Fitting an antibody Fv to a DUF2171 domain-containing protein

This site on a DUF2171 domain-containing protein mixes aspartates, histidines and amides with a few nonpolar side chains. Polar groups are already well served by water, so a binder that covers them must offer new partners while also fitting the surface between them.

Target: MTQTSQIREHMEVKGSDGGHVGRVDHVLGNEIELAKMDIAGGFKHHLIPLSWVDHVDEHVHLNVSKDDAKAQWREKH

Starting Fv: VH: QVQLVQSGAEVKKPGASVKVSCKASGYTSEYDAVHWVRQAPGQGLEWMGRILLGTGYTKYAPRLQDRVTMTRDTSTSTVYMELSSLRSEDTAVYYCARTDGTGIPAYWGQGTTVTVSS VL: DVVMTQSPLSLPVTLGQPASISCKSSQSLQYSPNRYQLHWFQQRPGQSPRRLIYKASNRDSGVPDRFSGSGSGTDFTLKISRVEAEDVGVYYCMQGKTSPATFGQGTRLEIK

Here is the predicted structure of the unmutated complex.
């Protein structure tokens, strides 16, 4: 619970492998909304569950790898 | 608390295929993964791959990727591992292992002995 | 693939004495400052593996406090402060940072 209050806009989100997943836009309920991606993937927000958060320092670190996060995240329309 | 129950022992000839099941009881999450790990007699553990339960997305060990297939049936809380073109070197105990919130395998099935012999 | 090398491979120990098992990886397992994707599993004779220590130093629920994990980067250690009869088995380190996941060869702990 205290980890959630440490999550701030613009923080990098990293997978369990240290790979870049995205950047925090908002925390909404039990999810993190990631900032839009504008290179090859188009302009879309993605949502990941807060239950994936392992720990927070200057970044948000997940218990899933970069690839697994991207394989499971939802698109916000 | 999650328990994993695997299908029973199998005896196969070289060139055949085997399909091992792993059924979970207890509460499951779509964010869990199931890993498959095998252990040849008197040997160590070898990671074979894993399946993400929410999406069915798989990753396989490169050494096995042309012979292994992992699937899941969400309605029965069961995952399957199929290994084709069996060789005597595939004789092993096959374990399924399910992750918890840490993302690391936490709950292990009892193991399924597969014997490949002429 | 990340190669995991355990030593010793065989570890006879007198009951009540300490035991120490080394695990070395061919690449750094660091995923965050002071955090590592290195895990330890115990396999008692005739049983399935059991998670013992995760992320280098976190003891799993129900694991006695005589077990501890330490290390950083590529060098990791599992310690048992006082070996008991129930500790007989094979101990495996596993890296979970880079696909495919890989295990050490195992260390067989026996009471002499």
């Amino acid at each position: 619970m205290t980890q959630t209050s440490q999550i701030r806009e613009h923080m990098e989100v990293k997978g369990s492998d240290g790979g870049h997943v995205g950047r925090v836009d908002h925390v909404l309920g039990n999810e993190i909304e990631l900032a839009k991606m504008d290179i090859a993937g188009g302009f879309k927000h993605h949502l990941i569950p807060l239950s994936w958060v392992d720990h927070v320092d200057e970044h948000v670190h997940l218990n899933v790898s970069k690839d697994d996060a991207k394989a499971q995240w939802r698109e916000k329309h | 608390q999650v328990q994993l129950v695997q299908s029973g022992a199998e005896v196969k000839k070289p060139g055949a295929s085997v399909k091992v099941s792993c059924k979970a009881s207890g509460y499951t999450s779509e964010y869990d993964a199931v890993h498959w790990v095998r252990q040849a007699p008197g040997q160590g553990l070898e990671w074979m791959g894993r399946i993400l339960l929410g999406t069915g997305y798989t990753k396989y060990a490169p050494r096995l990727q042309d012979r292994v297939t992992m699937t899941r049936d969400t309605s029965t809380s069961t995952v399957y591992m199929e290994l084709s073109s069996l060789r005597s070197e595939d004789t092993a105990v096959y374990y399924c292992a399910r992750t918890d919130g840490t993302g690391i395998p936490a709950y292990w099935g009892q193991g399924t002995t597969v014997t490949v012999s002429s | 693939d990340v190669v995991m090398t355990q030593s010793p491979l065989s570890l006879p120990v007198t009951l009540g004495q300490p035991a120490s098992i080394s695990c070395k990886s061919s690449q750094s397992l660091q995923y965050s400052p002071n955090r590592y994707q290195l895990h330890w599993f115990q396999q008692r004779p005739g049983q399935s593996p059991r998670r013992l220590i995760y992320k280098a130093s976190n003891r799993d629920s129900g694991v006695p406090d005589r077990f501890s994990g330490s290390g950083s980067g590529t060098d990791f250690t599992l310690k048992i402060s006082r070996v008991e009869a129930e500790d007989v088995g094979v101990y495996y380190c596993m890296q979970g940072k880079t696909s495919p996941a890989t295990f050490g060869q195992g260390t067989r702990l026996e009471i002499k």

Binder residues carry the label VH or VL, and unlabeled residues belong to the target. Numbering is sequential along each chain and follows no antibody scheme. Each candidate is made from the best design so far, called the template, and compared with it. All structures and effects on binding are a model's predictions, not measurements.

The first candidate carries VL Gln37Arg in CDR-L1, where the glutamine hydrogen bonds to the backbone of Ser16. It scores far below the template. The arginine keeps that bond, packs against Ser16 and also bonds to the backbone of Leu62, but VL Tyr31 loses its packing with Ser16, as does VL Lys97 with Asp17. The longer side chain seems to gain contacts at its neighbors' expense.

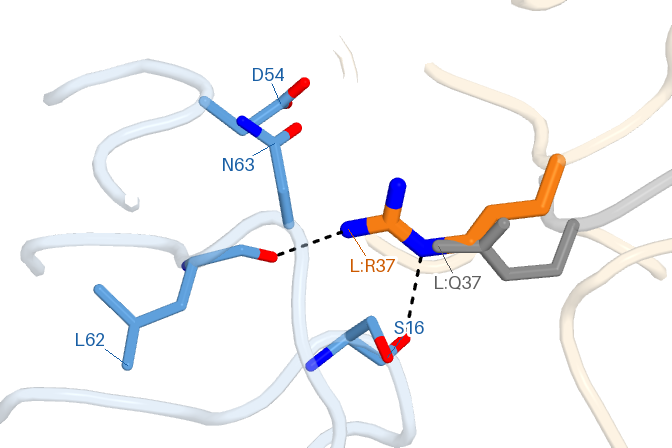
VL Gln37Arg, with the old side chain in gray, the new one in orange, and target Ser16, Asp54, Leu62 and Asn63 in blue. Here and below, any dashes link polar atoms that lie close in one sampled model; some don't hold up in repeat predictions, and the text doesn't count them.

The next candidate combines VL Arg35Met with VL Gln37Ile. The arginine lies against the strand residue His55 and hydrogen bonds to it, while the glutamine holds the Ser16 backbone. The pair is predicted to impair binding severely. The Fv has no reliable modelled position on the target. Losing hydrogen bond donors is a plausible cause, though the two replacements cannot be judged separately.

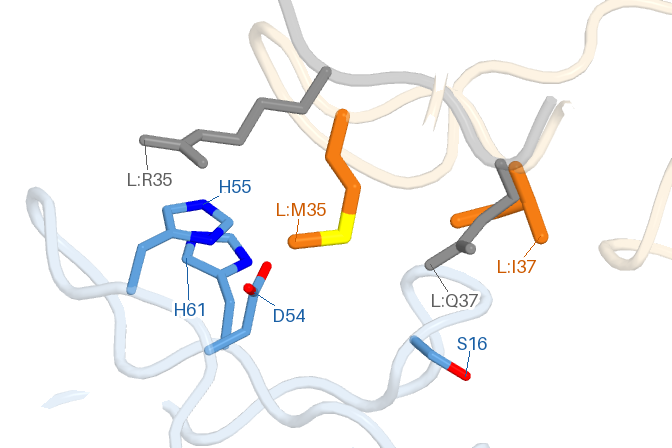
VL Arg35Met and VL Gln37Ile, overlaid on the template's pose near Ser16, Asp54, His55 and His61.

In CDR-L2, VL Lys55His replaces a lysine that forms a salt bridge with Asp54 and a hydrogen bond with Asn63. The predicted effect is strongly negative, and the complex is too uncertain to show new contacts. Histidine is shorter and mostly uncharged at neutral pH, so it probably cannot serve both partners.

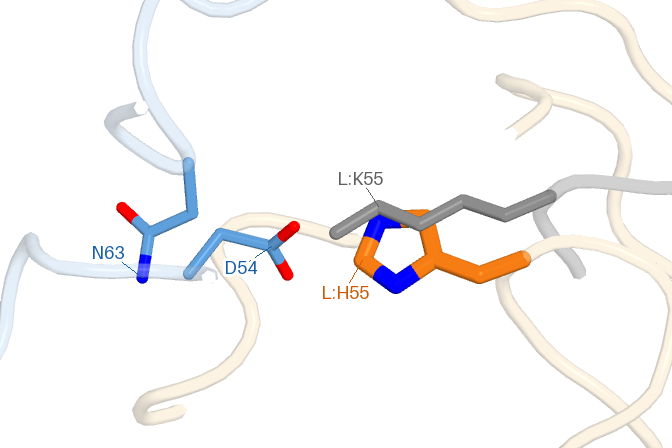
VL Lys55His beside Asp54 and Asn63.

VH Lys59Arg changes a CDR-H2 lysine that both packs against the helical Asp67 and pairs with its charge. This candidate scores below the template. Arginine retains the salt bridge but loses the packing, which suggests that shape matters here along with charge.

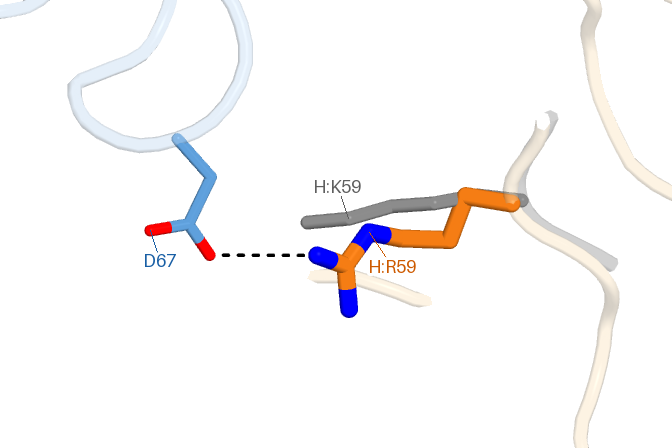
VH Lys59Arg beside Asp67.

VH Tyr31Met removes a CDR-H1 ring that rests on Pro49 and Trp52. The replacement is computed to be unfavorable. Methionine still meets Trp52 and reaches Asn63, but leaves Pro49. Aromatic rings often stack well on proline, and a flexible chain may be a poor substitute for that flat face.

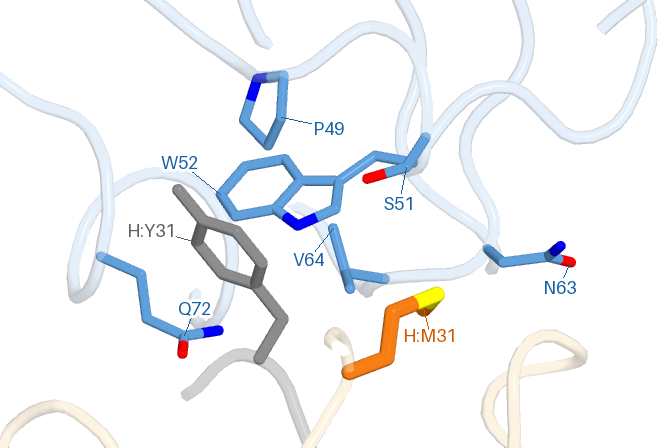
VH Tyr31Met with Pro49, Trp52, Asn63 and nearby target residues.

Another candidate joins VH Tyr31Val to VL Lys97Arg, altering both the ring over Pro49 and Trp52 and a CDR-L3 lysine that lies against Asp17. It scores far below the template and yields no dependable binding geometry. Valine may be too short to cover the tyrosine's patch, although the arginine could also contribute.

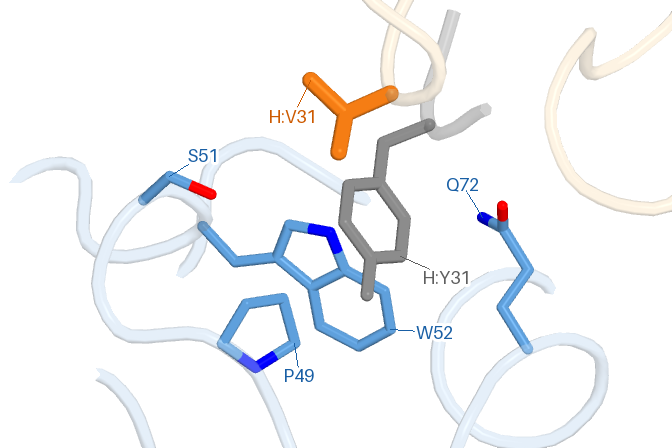
VH Tyr31Val with Pro49, Ser51, Trp52 and Gln72.

VH Leu52His acts in CDR-H2, where the leucine sits against Asp68 and Gln72 on a target helix. It is predicted to impair binding. Histidine packs against Gln72 and hydrogen bonds to it, but gives up Asp68. The added bond apparently does not repay the loss of leucine's fit.

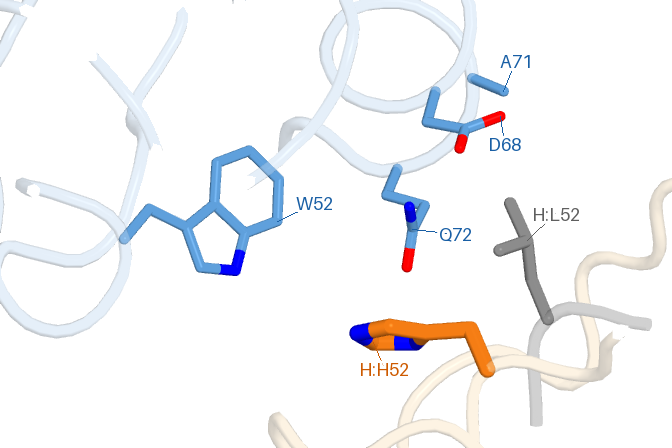
VH Leu52His among Trp52, Asp68, Ala71 and Gln72.

VL Arg35Glu and VL Lys97Tyr together replace the partners of His55 and Asp17. Their predicted effect is strongly negative, with no trustworthy structure to inspect. Removing two positive charges and adding a negative one probably suits this aspartate-rich surface poorly, but each replacement's share is unknown.

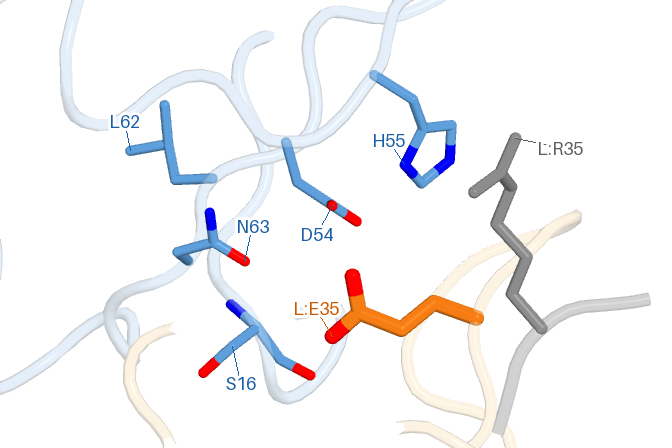
VL Arg35Glu, overlaid on the template's pose near Ser16, Asp54, His55, Leu62 and Asn63.

VH Tyr31Arg puts a charged chain in place of the ring that covers Pro49 and Trp52. It is computed to be highly unfavorable, and the placement of the Fv becomes uncertain. Taken with the milder penalty for methionine, this suggests that the patch prefers a nonpolar surface, especially an aromatic one.

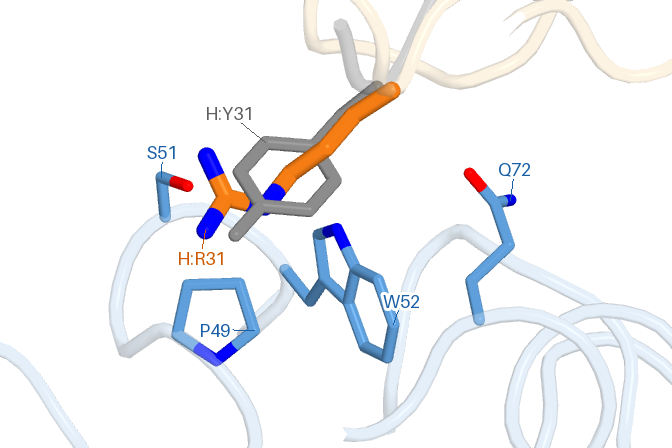
VH Tyr31Arg with Pro49, Ser51, Trp52 and Gln72.

Back in CDR-L1, VL Ser32Ala accompanies VL Gln37Tyr. The serine hydrogen bonds to His55, Asp57 and His61 and rests against His61, while the glutamine bonds to the Ser16 backbone. The candidate scores far below the template, which is still the starting Fv. New contacts cannot be assigned with confidence. The missing serine hydroxyl, the bulk of tyrosine, or both may be responsible.

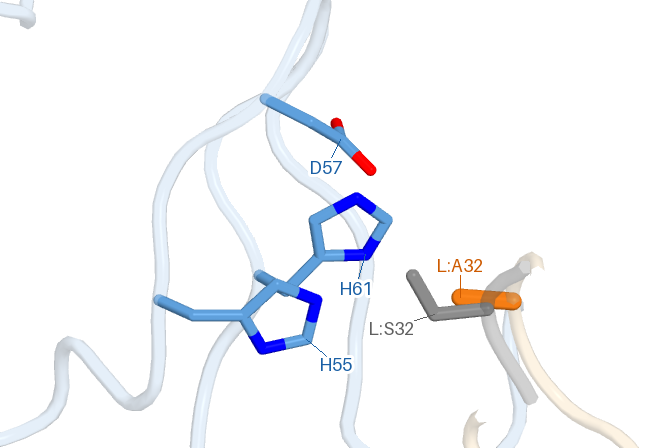
VL Ser32Ala, overlaid on the template's pose near His55, Asp57 and His61.

VH Gly103His adds a side chain in CDR-H3, where the glycine only grazes Asn63. The replacement is predicted to improve binding, and this candidate becomes the template. Histidine packs against the loop residues Asn63 and Val64, probably filling space that glycine leaves empty without sacrificing an established interaction.

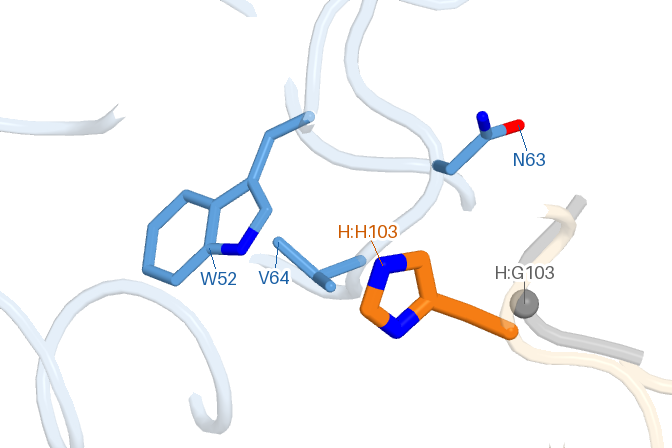
VH Gly103His with Trp52, Asn63 and Val64.

VL Tyr31Trp enlarges a CDR-L1 ring that, in this template, lies against Ser16 and His55 and hydrogen bonds to Asp54. The candidate scores above the template and takes its place. Tryptophan gives up the hydrogen bond but spreads over Gly15, Ser16, Asp54, His55, His61 and Leu62, while VL Arg35 gains a salt bridge with Asp54. The benefit likely comes from broader coverage of the strands, with the carboxylate finding another partner.

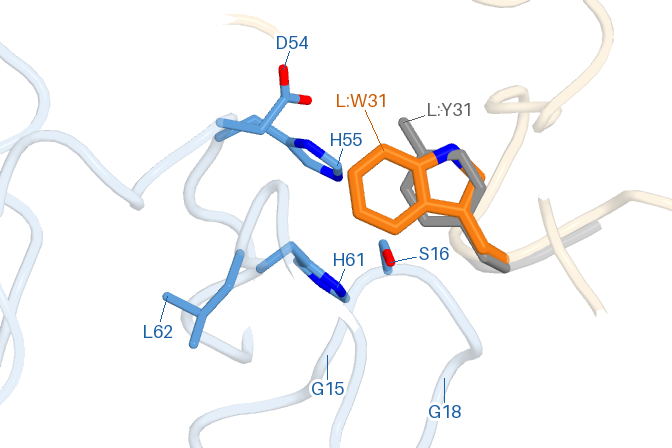
VL Tyr31Trp among Gly15, Ser16, Asp54, His55, His61 and Leu62.

VH Gly101Pro and VH Thr102Val change adjacent CDR-H3 residues. The glycine makes a backbone hydrogen bond to Asn63, which the threonine only brushes. The predicted effect is about neutral, and the template is kept. Both new residues have only marginal contact with Asn63, so the lost bond either contributes little or is offset in a way the contacts do not reveal.

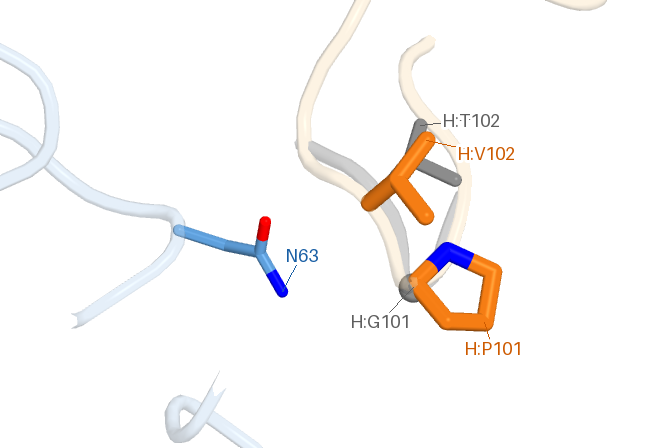
VH Gly101Pro and VH Thr102Val beside Asn63.

VL Trp31Leu puts a branched aliphatic group in place of the indole covering Gly15, Ser16, Asp54, His55, His61 and Leu62. It is predicted to impair binding greatly. Leucine packs only against Ser16 and Asp17, and VL Ser32 loses its packing with His61. Comparing tyrosine, tryptophan and leucine suggests that this position rewards a broad, flat ring more than hydrophobicity alone.

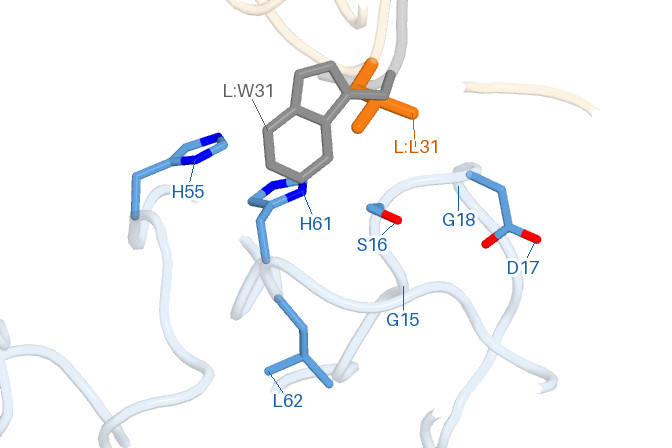
VL Trp31Leu among Gly15, Ser16, Asp17, His55, His61 and Leu62.

VH Thr55Ile is paired with VH Thr102Gln. The first threonine, in CDR-H2, leans on Gln72, and the second lies at the fringe of Asn63. The candidate scores about level with the template and is not carried forward. Isoleucine contacts Ala71 as well as Gln72, while glutamine merely skims Asp54 and Asn63. The extra packing brings no evident net gain in this combination.

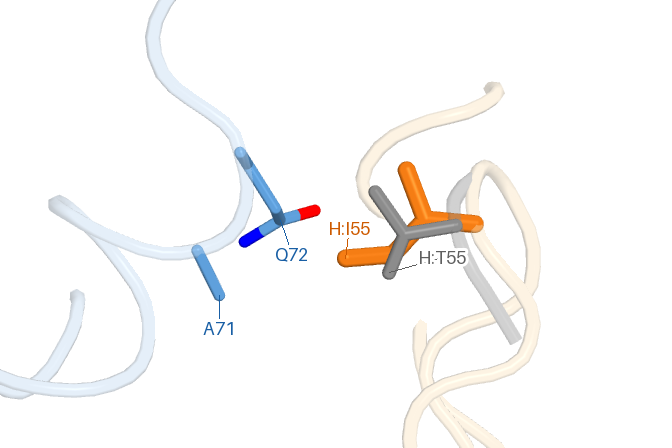
VH Thr55Ile beside Ala71 and Gln72.

VH Gly54Leu is combined with VH Thr102Val. The CDR-H2 glycine has no consistent target contact, and the threonine scarcely reaches Asn63. The pair is computed to be favorable, and both replacements are kept. Leucine packs against Gln72, valine stays at the edge of Asn63, and VH Gly101 loses its backbone hydrogen bond to Asn63. New packing on the helix is a plausible explanation, but neither replacement is tested alone, so the gain belongs to the pair.

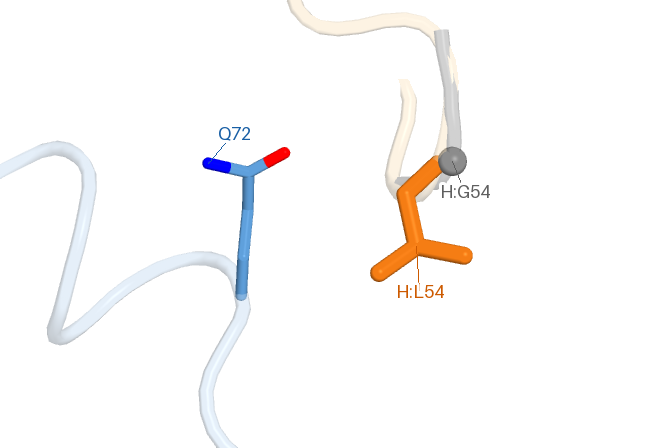
VH Gly54Leu beside Gln72.

This candidate is the best overall. It carries VH Gly54Leu, VH Thr102Val, VH Gly103His and VL Tyr31Trp, scores far above the starting Fv, and has a confidently predicted interface.

Final Fv: VH: QVQLVQSGAEVKKPGASVKVSCKASGYTSEYDAVHWVRQAPGQGLEWMGRILLLTGYTKYAPRLQDRVTMTRDTSTSTVYMELSSLRSEDTAVYYCARTDGVHIPAYWGQGTTVTVSS VL: DVVMTQSPLSLPVTLGQPASISCKSSQSLQWSPNRYQLHWFQQRPGQSPRRLIYKASNRDSGVPDRFSGSGSGTDFTLKISRVEAEDVGVYYCMQGKTSPATFGQGTRLEIK

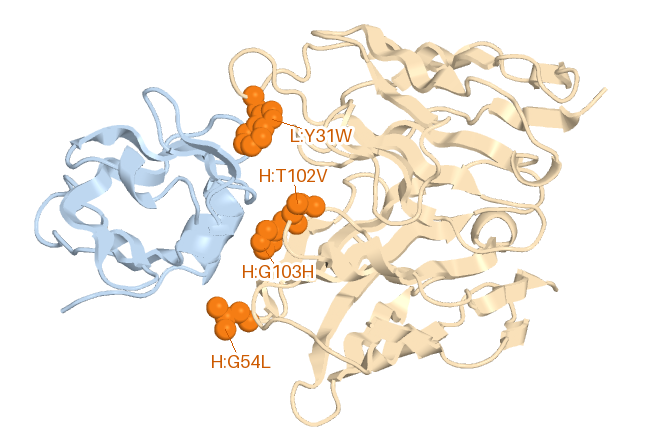
The final complex, with the target in pale blue, the binder in pale orange, and side chains that differ from the start as orange spheres.

The predictions favor aromatic packing supported by well-placed polar groups. The preferred rings are tryptophan at VL 31, across the strands around His55 and His61, and tyrosine at VH 31, over Pro49 and Trp52. Positive side chains meet the aspartates: VL Arg35 and VL Lys55 pair with Asp54, VH Lys59 with Asp67, and VH Arg50, which is never varied, with Asp68, while VL Lys97 lies against Asp17. VL Ser32 and VL Gln37 supply hydrogen bonds to His55 and the Ser16 backbone.

The favored design also has side chains where glycine offers little contact. VH His103 covers Asn63 and Val64, and VH Leu54, introduced with VH Val102, joins VH Leu52, VH Thr55 and VH Tyr57 along the helix from Asp68 to Gln72. The predictions argue against nonaromatic residues at either position 31, loss of positive charge near Asp54, and larger side chains at VL 37. They also discourage giving up packing at VH 52 or VH 59, even when a hydrogen bond is gained or a salt bridge survives.